# Residue replacements in a minibinder against a MoaD/ThiS family protein

The target was a MoaD/ThiS family protein from a candidate division NC10 bacterium.

Target sequence: MQDTKLGVREPIAVKVVMLGKSTQELVRDPGTTLADILAEQGVSGQMEARVNGETAHPSRRLADRDVVLLVPKIRGGTR

Starting binder: SPRMRRLRRVYRRFGRKVRRVAAQFADDPVIQMVHRVVPEPAQRNLEGVYQYFGLFLRYVIQEYGEEKAADALALLREVEADRAAQ

Here is the predicted structure of the unmutated complex.
């Protein structure tokens, strides 16, 4: 099978940096989303997630070599 | 405001030193990304500023170890001592 420039069936490698806690490199199926990583890592709403430094929607599909940063929220709930 | 002046002074003092530490790892895009992101949330009080400098410096030490990250370790100790003096 020739799956050259278009086919991306290979697993992706994603670095998950949980600031103040841990850093992991994960190998996952293509199509894995930010939400999948957050759920799997048990990430609470007390952490802000960024992909490659930018805020991202949980439905965003991750790419090979993406970096997911999980940063503790300083600002507690208000109002 | 006096509170904002104090926050700015502390941020400028340690921010410059943190930037110097980050520059030692200019070839590491993840370190650079963390350095860019971490300072953003620290606007509400001195504890927030200390917390975020600490988060960055601890990350550097975690990734490179105390020997390669000796300057980050020394700075973390300075930050923690300054925080304790508040």

The structures and binding effects described here, however plausible, were computed and not measured.

## Glutamate 40 to aspartate, tyrosine 52 to phenylalanine

This variant was predicted to bind far less tightly than the starting binder. In helix 2, Glu40 had formed a salt bridge with target Arg50. In helix 3, Tyr52 had packed against target Val71 and Ile74 and hydrogen-bonded to the Pro72 backbone. Aspartate is shorter and phenylalanine lacks the hydroxyl, but no reliable complex emerged to show what either did.

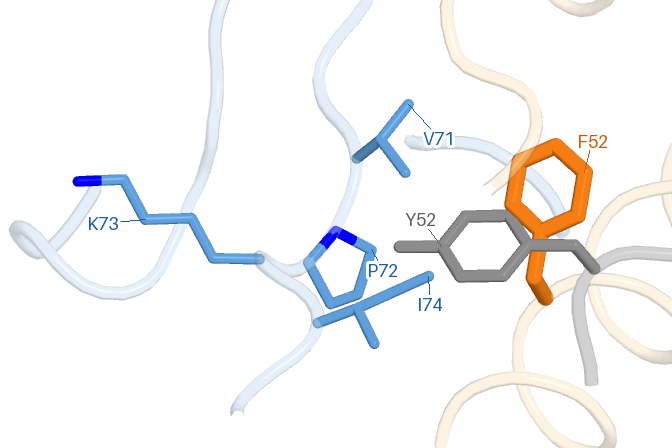
Tyrosine 52 to phenylalanine, with the old side chain gray, the new one orange, and target Val71, Pro72 and Ile74 blue. Dashes in these pictures mark polar contacts in a single prediction; only those that persist from model to model count as bonds in the text.

## Valine 30 to glutamate

When this replacement was modeled, the complex was destabilized. Val30, in helix 2, had rested against target Val67. The variant's placement was uncertain, but a charge probably suited this hydrophobic contact poorly.

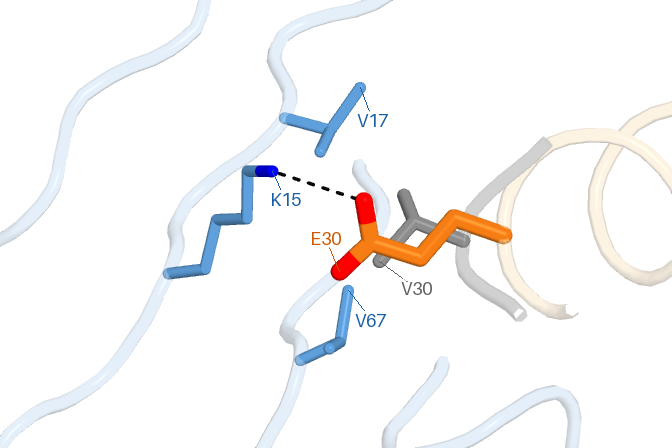
Valine 30 to glutamate, near target Lys15, Val17 and Val67.

## Arginine 44 to tyrosine

With tyrosine here in helix 2, predicted engagement was enhanced, and the variant became the running best. Arg44 had only grazed target Thr78, Tyr44 found no stable partner, and binder Pro41 lost contact with target Ile74. The contacts did not explain the gain.

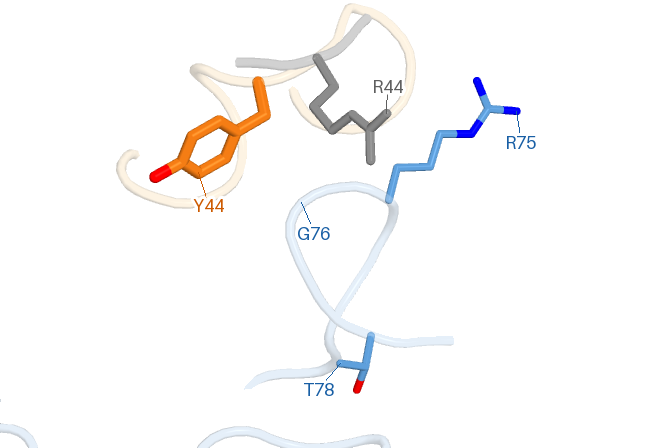
Arginine 44 to tyrosine, near target Arg75, Gly76 and Thr78.

## Valine 10 to isoleucine, proline 39 to leucine

This variant was predicted to bind far more tightly, and both replacements were carried forward. Neither position held a steady target contact before or after. However, the binder's loop gained a hydrogen bond from Asn45 to the backbone of target Ile74, and Glu47 settled against target Gly76. Removing a proline from helix 2 or adding bulk to helix 1 may have repositioned that loop.

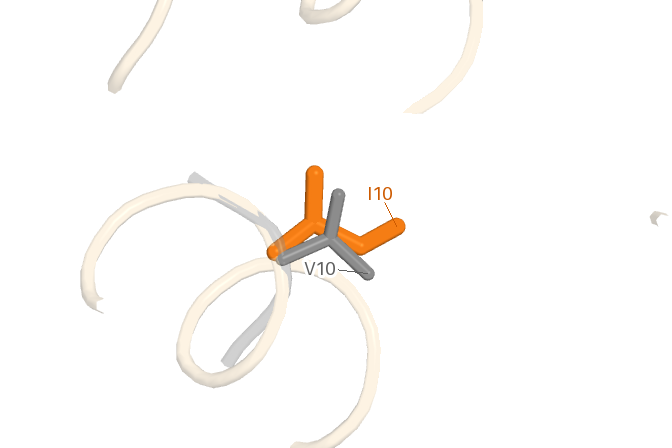
Valine 10 to isoleucine, with no target residue close enough to draw.

## Tyrosine 52 to valine

Modeling this replacement gave a less stable complex. Valine still packed against target Ile74 but could not keep the hydrogen bond Tyr52 now made to its backbone. The binder loop's new Asn45 bond and Glu47 contact also vanished, suggesting that tyrosine helped organize this region.

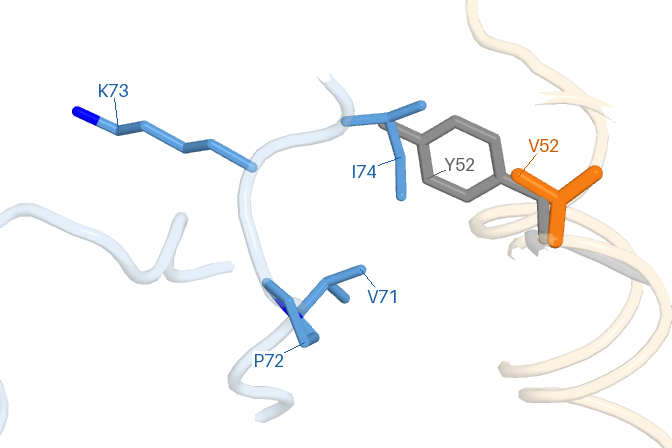
Tyrosine 52 to valine, near target Val71, Pro72 and Ile74.

## Glutamate 40 to tryptophan, tyrosine 52 to aspartate

With this pair, predicted engagement was severely impaired. Trp40 gave up the salt bridge to target Arg50, Asp52 scarcely reached target Ile74, and the binder's Asn45 and Glu47 contacts disappeared. A short, charged side chain seemed a poor substitute for a ring, though either replacement could have contributed.

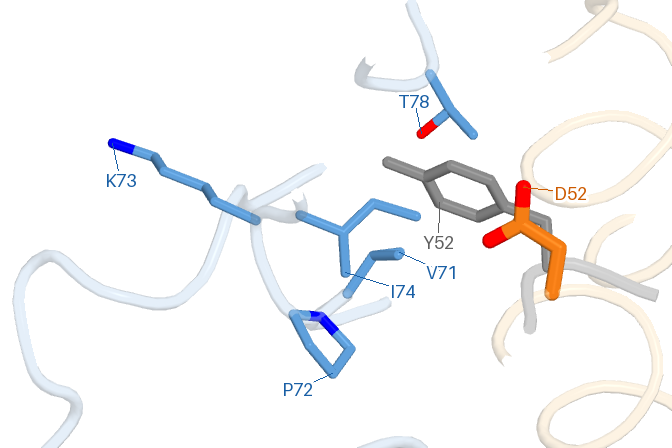
Tyrosine 52 to aspartate, near target Val71, Pro72 and Ile74.

## Glutamate 40 to tyrosine

This variant was predicted to bind less tightly than the running best. The salt bridge to target Arg50 was lost, and Tyr40 made no lasting contact in return. The cost could have come from the missing charge, the added ring, or both.

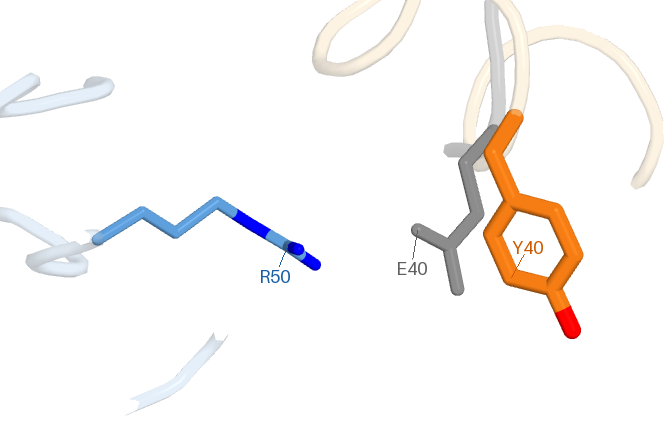
Glutamate 40 to tyrosine, near target Arg50.

## Proline 41 to isoleucine, glutamate 47 to tyrosine

When these replacements were modeled, the complex was stabilized, giving a new running best. Unlike Pro41, Ile41 packed against target Glu48 and Val71, while Tyr47 kept the loop's contact with target Gly76. Binder Met33 also gained contact with target Leu69, and Tyr52 bonded to the target's Pro72 backbone again. Added hydrophobic packing was a plausible cause, but neither replacement was tested alone.

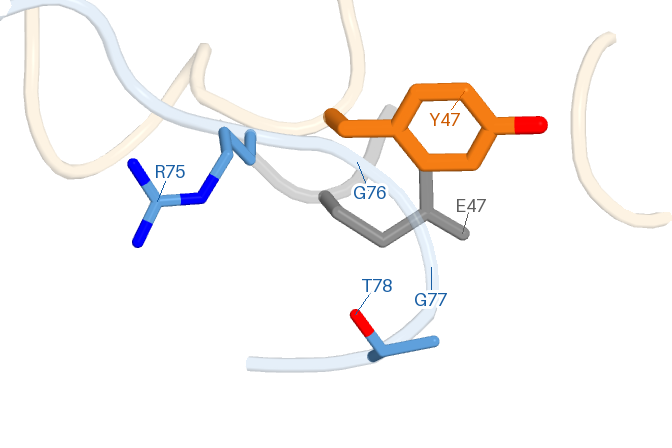
Glutamate 47 to tyrosine, near target Arg75, Gly76 and Gly77.

## Methionine 33 to leucine, valine 37 to tyrosine

These helix 2 replacements sharply impaired predicted engagement. Leu33 kept methionine's contacts with target Asn52 and Val67 but lost Gly53 and Leu69. Tyr37 kept valine's with target Arg50 and Leu69, lost Gly53, and reached Val71 and Glu48, hydrogen-bonding to the latter. Binder Ile41 lost target Val71, so the ring may have crowded an already fitted surface.

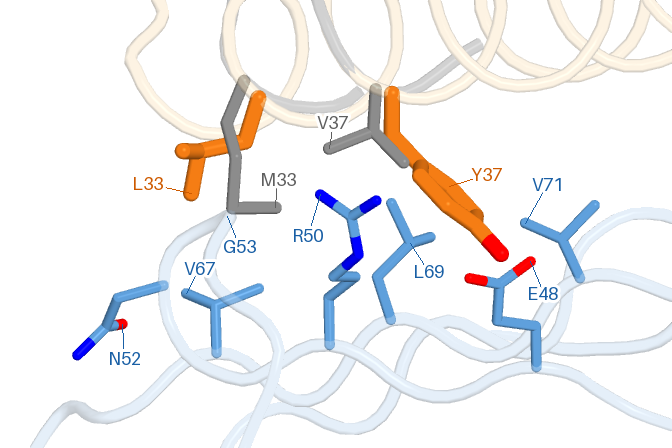
Valine 37 to tyrosine and methionine 33 to leucine, near target Glu48, Arg50, Val67 and Leu69.

## Tyrosine 47 to histidine, glutamate 63 to serine

This variant was predicted to bind about as tightly as the running best, which was retained. His47 packed against target Arg75 as well as Gly76 and bonded to the Ile74 backbone, while binder Asn45 lost its bond there. In helix 3, Ser63 gave up a marginal contact with target Thr23, and neighboring Gln62 lost its hydrogen bond to that residue. Gains and losses may have balanced.

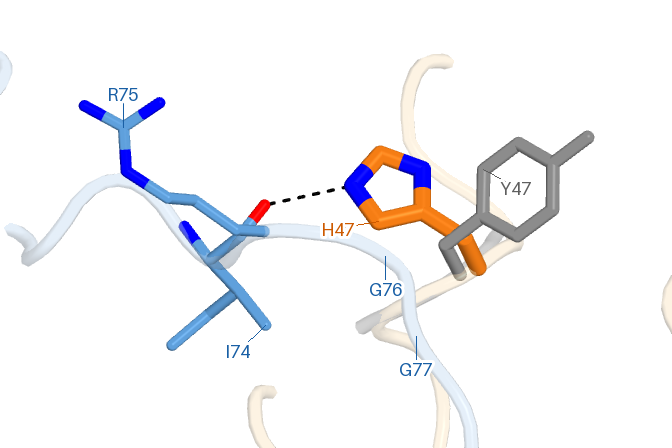
Tyrosine 47 to histidine, near target Ile74, Arg75 and Gly76.

## Valine 30 to isoleucine, tyrosine 47 to arginine

The modeled complex was essentially unaffected by this pair. Ile30 kept the hydrophobic contact with target Val67 and added Lys15. Arg47 lay against target Gly76 as tyrosine had, although binder Asn45 lost its backbone bond. Position 47 appeared to accept varied chemistry.

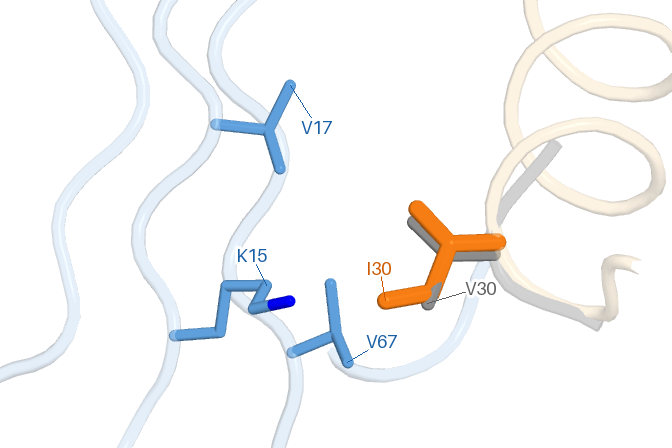
Valine 30 to isoleucine, near target Lys15, Val17 and Val67.

## Glutamate 40 to glycine, glutamate 63 to leucine

With these replacements, predicted engagement was preserved. Neither new residue touched the target steadily, and both the salt bridge to target Arg50 and binder Gln62's bond to target Thr23 disappeared. Losing the bridge therefore seemed insufficient to explain the Tyr40 result, though the surrounding sequence differed.

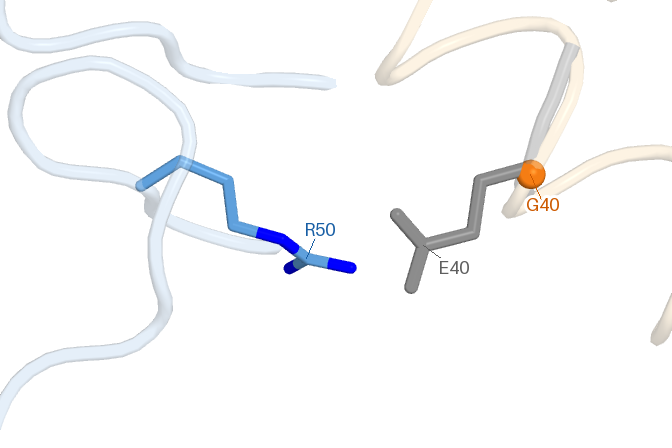
Glutamate 40 to glycine, near target Arg50.

## Glutamate 40 to arginine, glutamate 63 to aspartate

This variant's predicted binding roughly matched the running best. Neither new side chain held a target contact, and binder Gln62 again let go of target Thr23. Even reversing the charge near target Arg50 was tolerated, perhaps because flexible arginine could turn toward solvent.

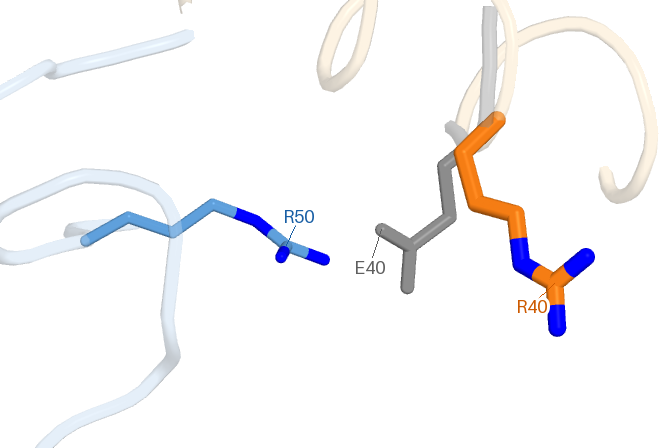
Glutamate 40 to arginine, near target Arg50.

## Tyrosine 44 to phenylalanine

Modeling this replacement left stability about the same. Tyr44 had by now acquired a hydrogen bond to target Glu48, whereas Phe44 had no steady contact. The hydroxyl apparently added little, as is common for hydrogen bonds that compete with water.

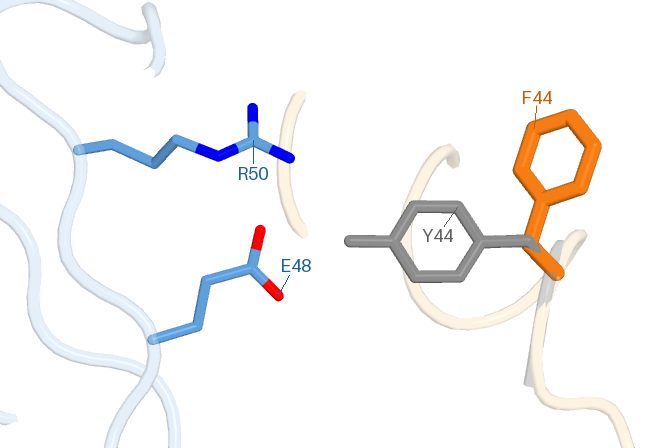
Tyrosine 44 to phenylalanine, near target Glu48 and Arg50.

## Asparagine 45 to methionine, leucine 55 to glutamine

This pair impaired predicted engagement. Met45 traded the bond to target Ile74's backbone for packing against Lys73. In helix 3, Gln55 still met target Leu19 and Pro72, but brought a polar amide to a nonpolar patch. Binder Met33 and Val34 lost target Leu69 and Leu19, respectively. Since other variants had tolerated losing the Asn45 bond, Gln55 was the likelier, though unproven, cause.

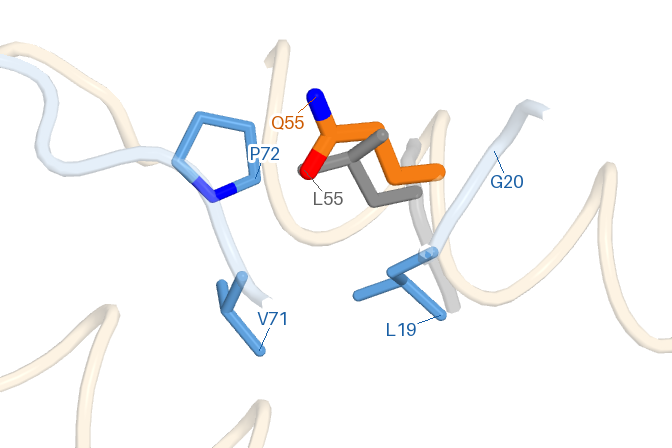
Leucine 55 to glutamine, near target Leu19 and Pro72.

## Isoleucine 41 to alanine, tyrosine 59 to valine

This variant was predicted to bind less tightly. Ala41 lost the packing against target Glu48 and Val71. In helix 3, Tyr59 had covered target Val17 and Leu19, but valine only brushed Leu19, and binder Gln62 lost its bond. Reduced hydrophobic coverage at either site could have been responsible.

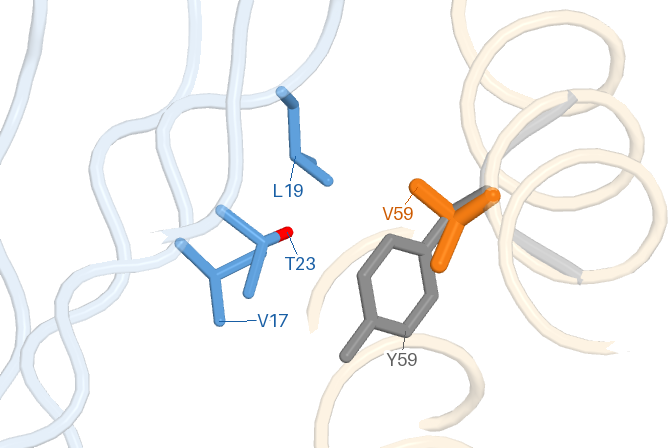
Tyrosine 59 to valine, near target Val17, Leu19 and Thr23.

## Methionine 33 to leucine, tyrosine 59 to glycine

When this pair was modeled, stability hardly changed. Leu33 lost only target Leu69, and Gly59 left Val17 and Leu19, just grazing Gly20. Binder Val34, Ile41 and Gln62 shed contacts, but Val38, Ile41 and Leu55 picked up target Leu19, Arg50 and Gly20, respectively. This repacking may have compensated. In hindsight, suspicion for the earlier losses shifted toward Tyr37 and Ala41.

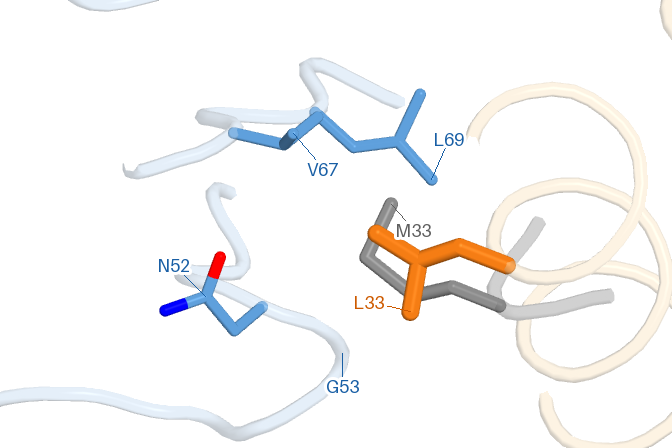
Methionine 33 to leucine, near target Asn52, Gly53, Val67 and Leu69.

## Glutamate 40 to histidine, glycine 48 to aspartate

With these replacements, predicted engagement was maintained but not improved. His40 only skimmed target Arg50. In the binder's loop, Gly48 had barely reached target Ile74, whereas Asp48 packed against Ile74 and Arg75 and bonded to the Gly76 backbone. Binder Glu63 gained a bond to target Thr23 while Asn45 lost its own to Ile74, so the changes may have offset each other.

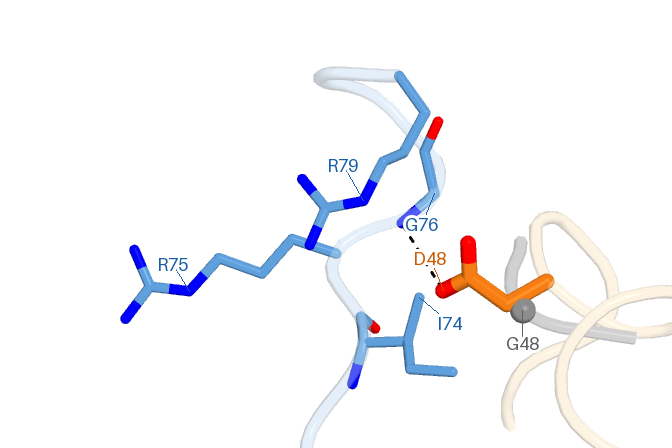
Glycine 48 to aspartate, near target Ile74, Arg75 and Gly76.

## The best design and what the target wants

The best design carried valine 10 to isoleucine, proline 39 to leucine, proline 41 to isoleucine, arginine 44 to tyrosine and glutamate 47 to tyrosine. It was predicted to bind far better than the starting binder, with a confidently modeled interface.

Final binder: SPRMRRLRRIYRRFGRKVRRVAAQFADDPVIQMVHRVVLEIAQYNLYGVYQYFGLFLRYVIQEYGEEKAADALALLREVEADRAAQ

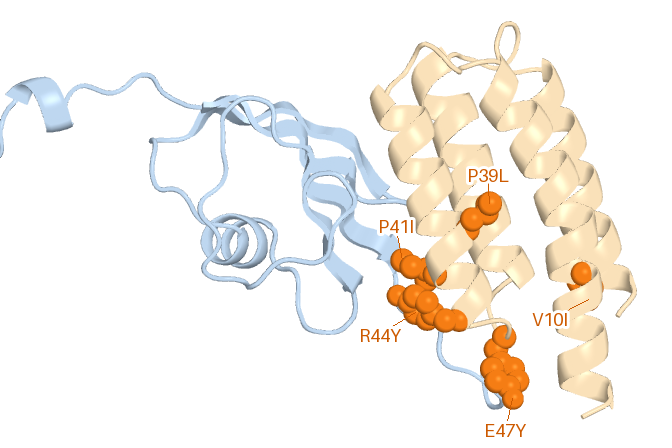
The whole final complex, with the target pale blue, the binder pale orange, and side chains that differ from the start as orange spheres.

The predictions favored well-fitted nonpolar side chains at binder positions 30, 33, 34, 37, 41 and 55, covering target Leu19, Val67, Leu69, Val71 and Pro72. They also favored tyrosine at 52, which combined packing with backbone hydrogen bonds at target Pro72 and Ile74. Tyrosine or phenylalanine served at 44. Ile10 and Leu39 helped as a pair without steady target contacts, so the binder's own shape probably mattered too.

Binder positions 47 and 63 were permissive, and the Glu40 salt bridge, the Asn45 and Gln62 hydrogen bonds and the Tyr59 ring could each be lost in some combination. The predictions argued most directly against glutamate at 30, valine at 52 and tyrosine at 40. On evidence from paired replacements only, they also discouraged other substitutes for Tyr52, a bulky ring at 37, a small residue at 41 and a polar one at 55.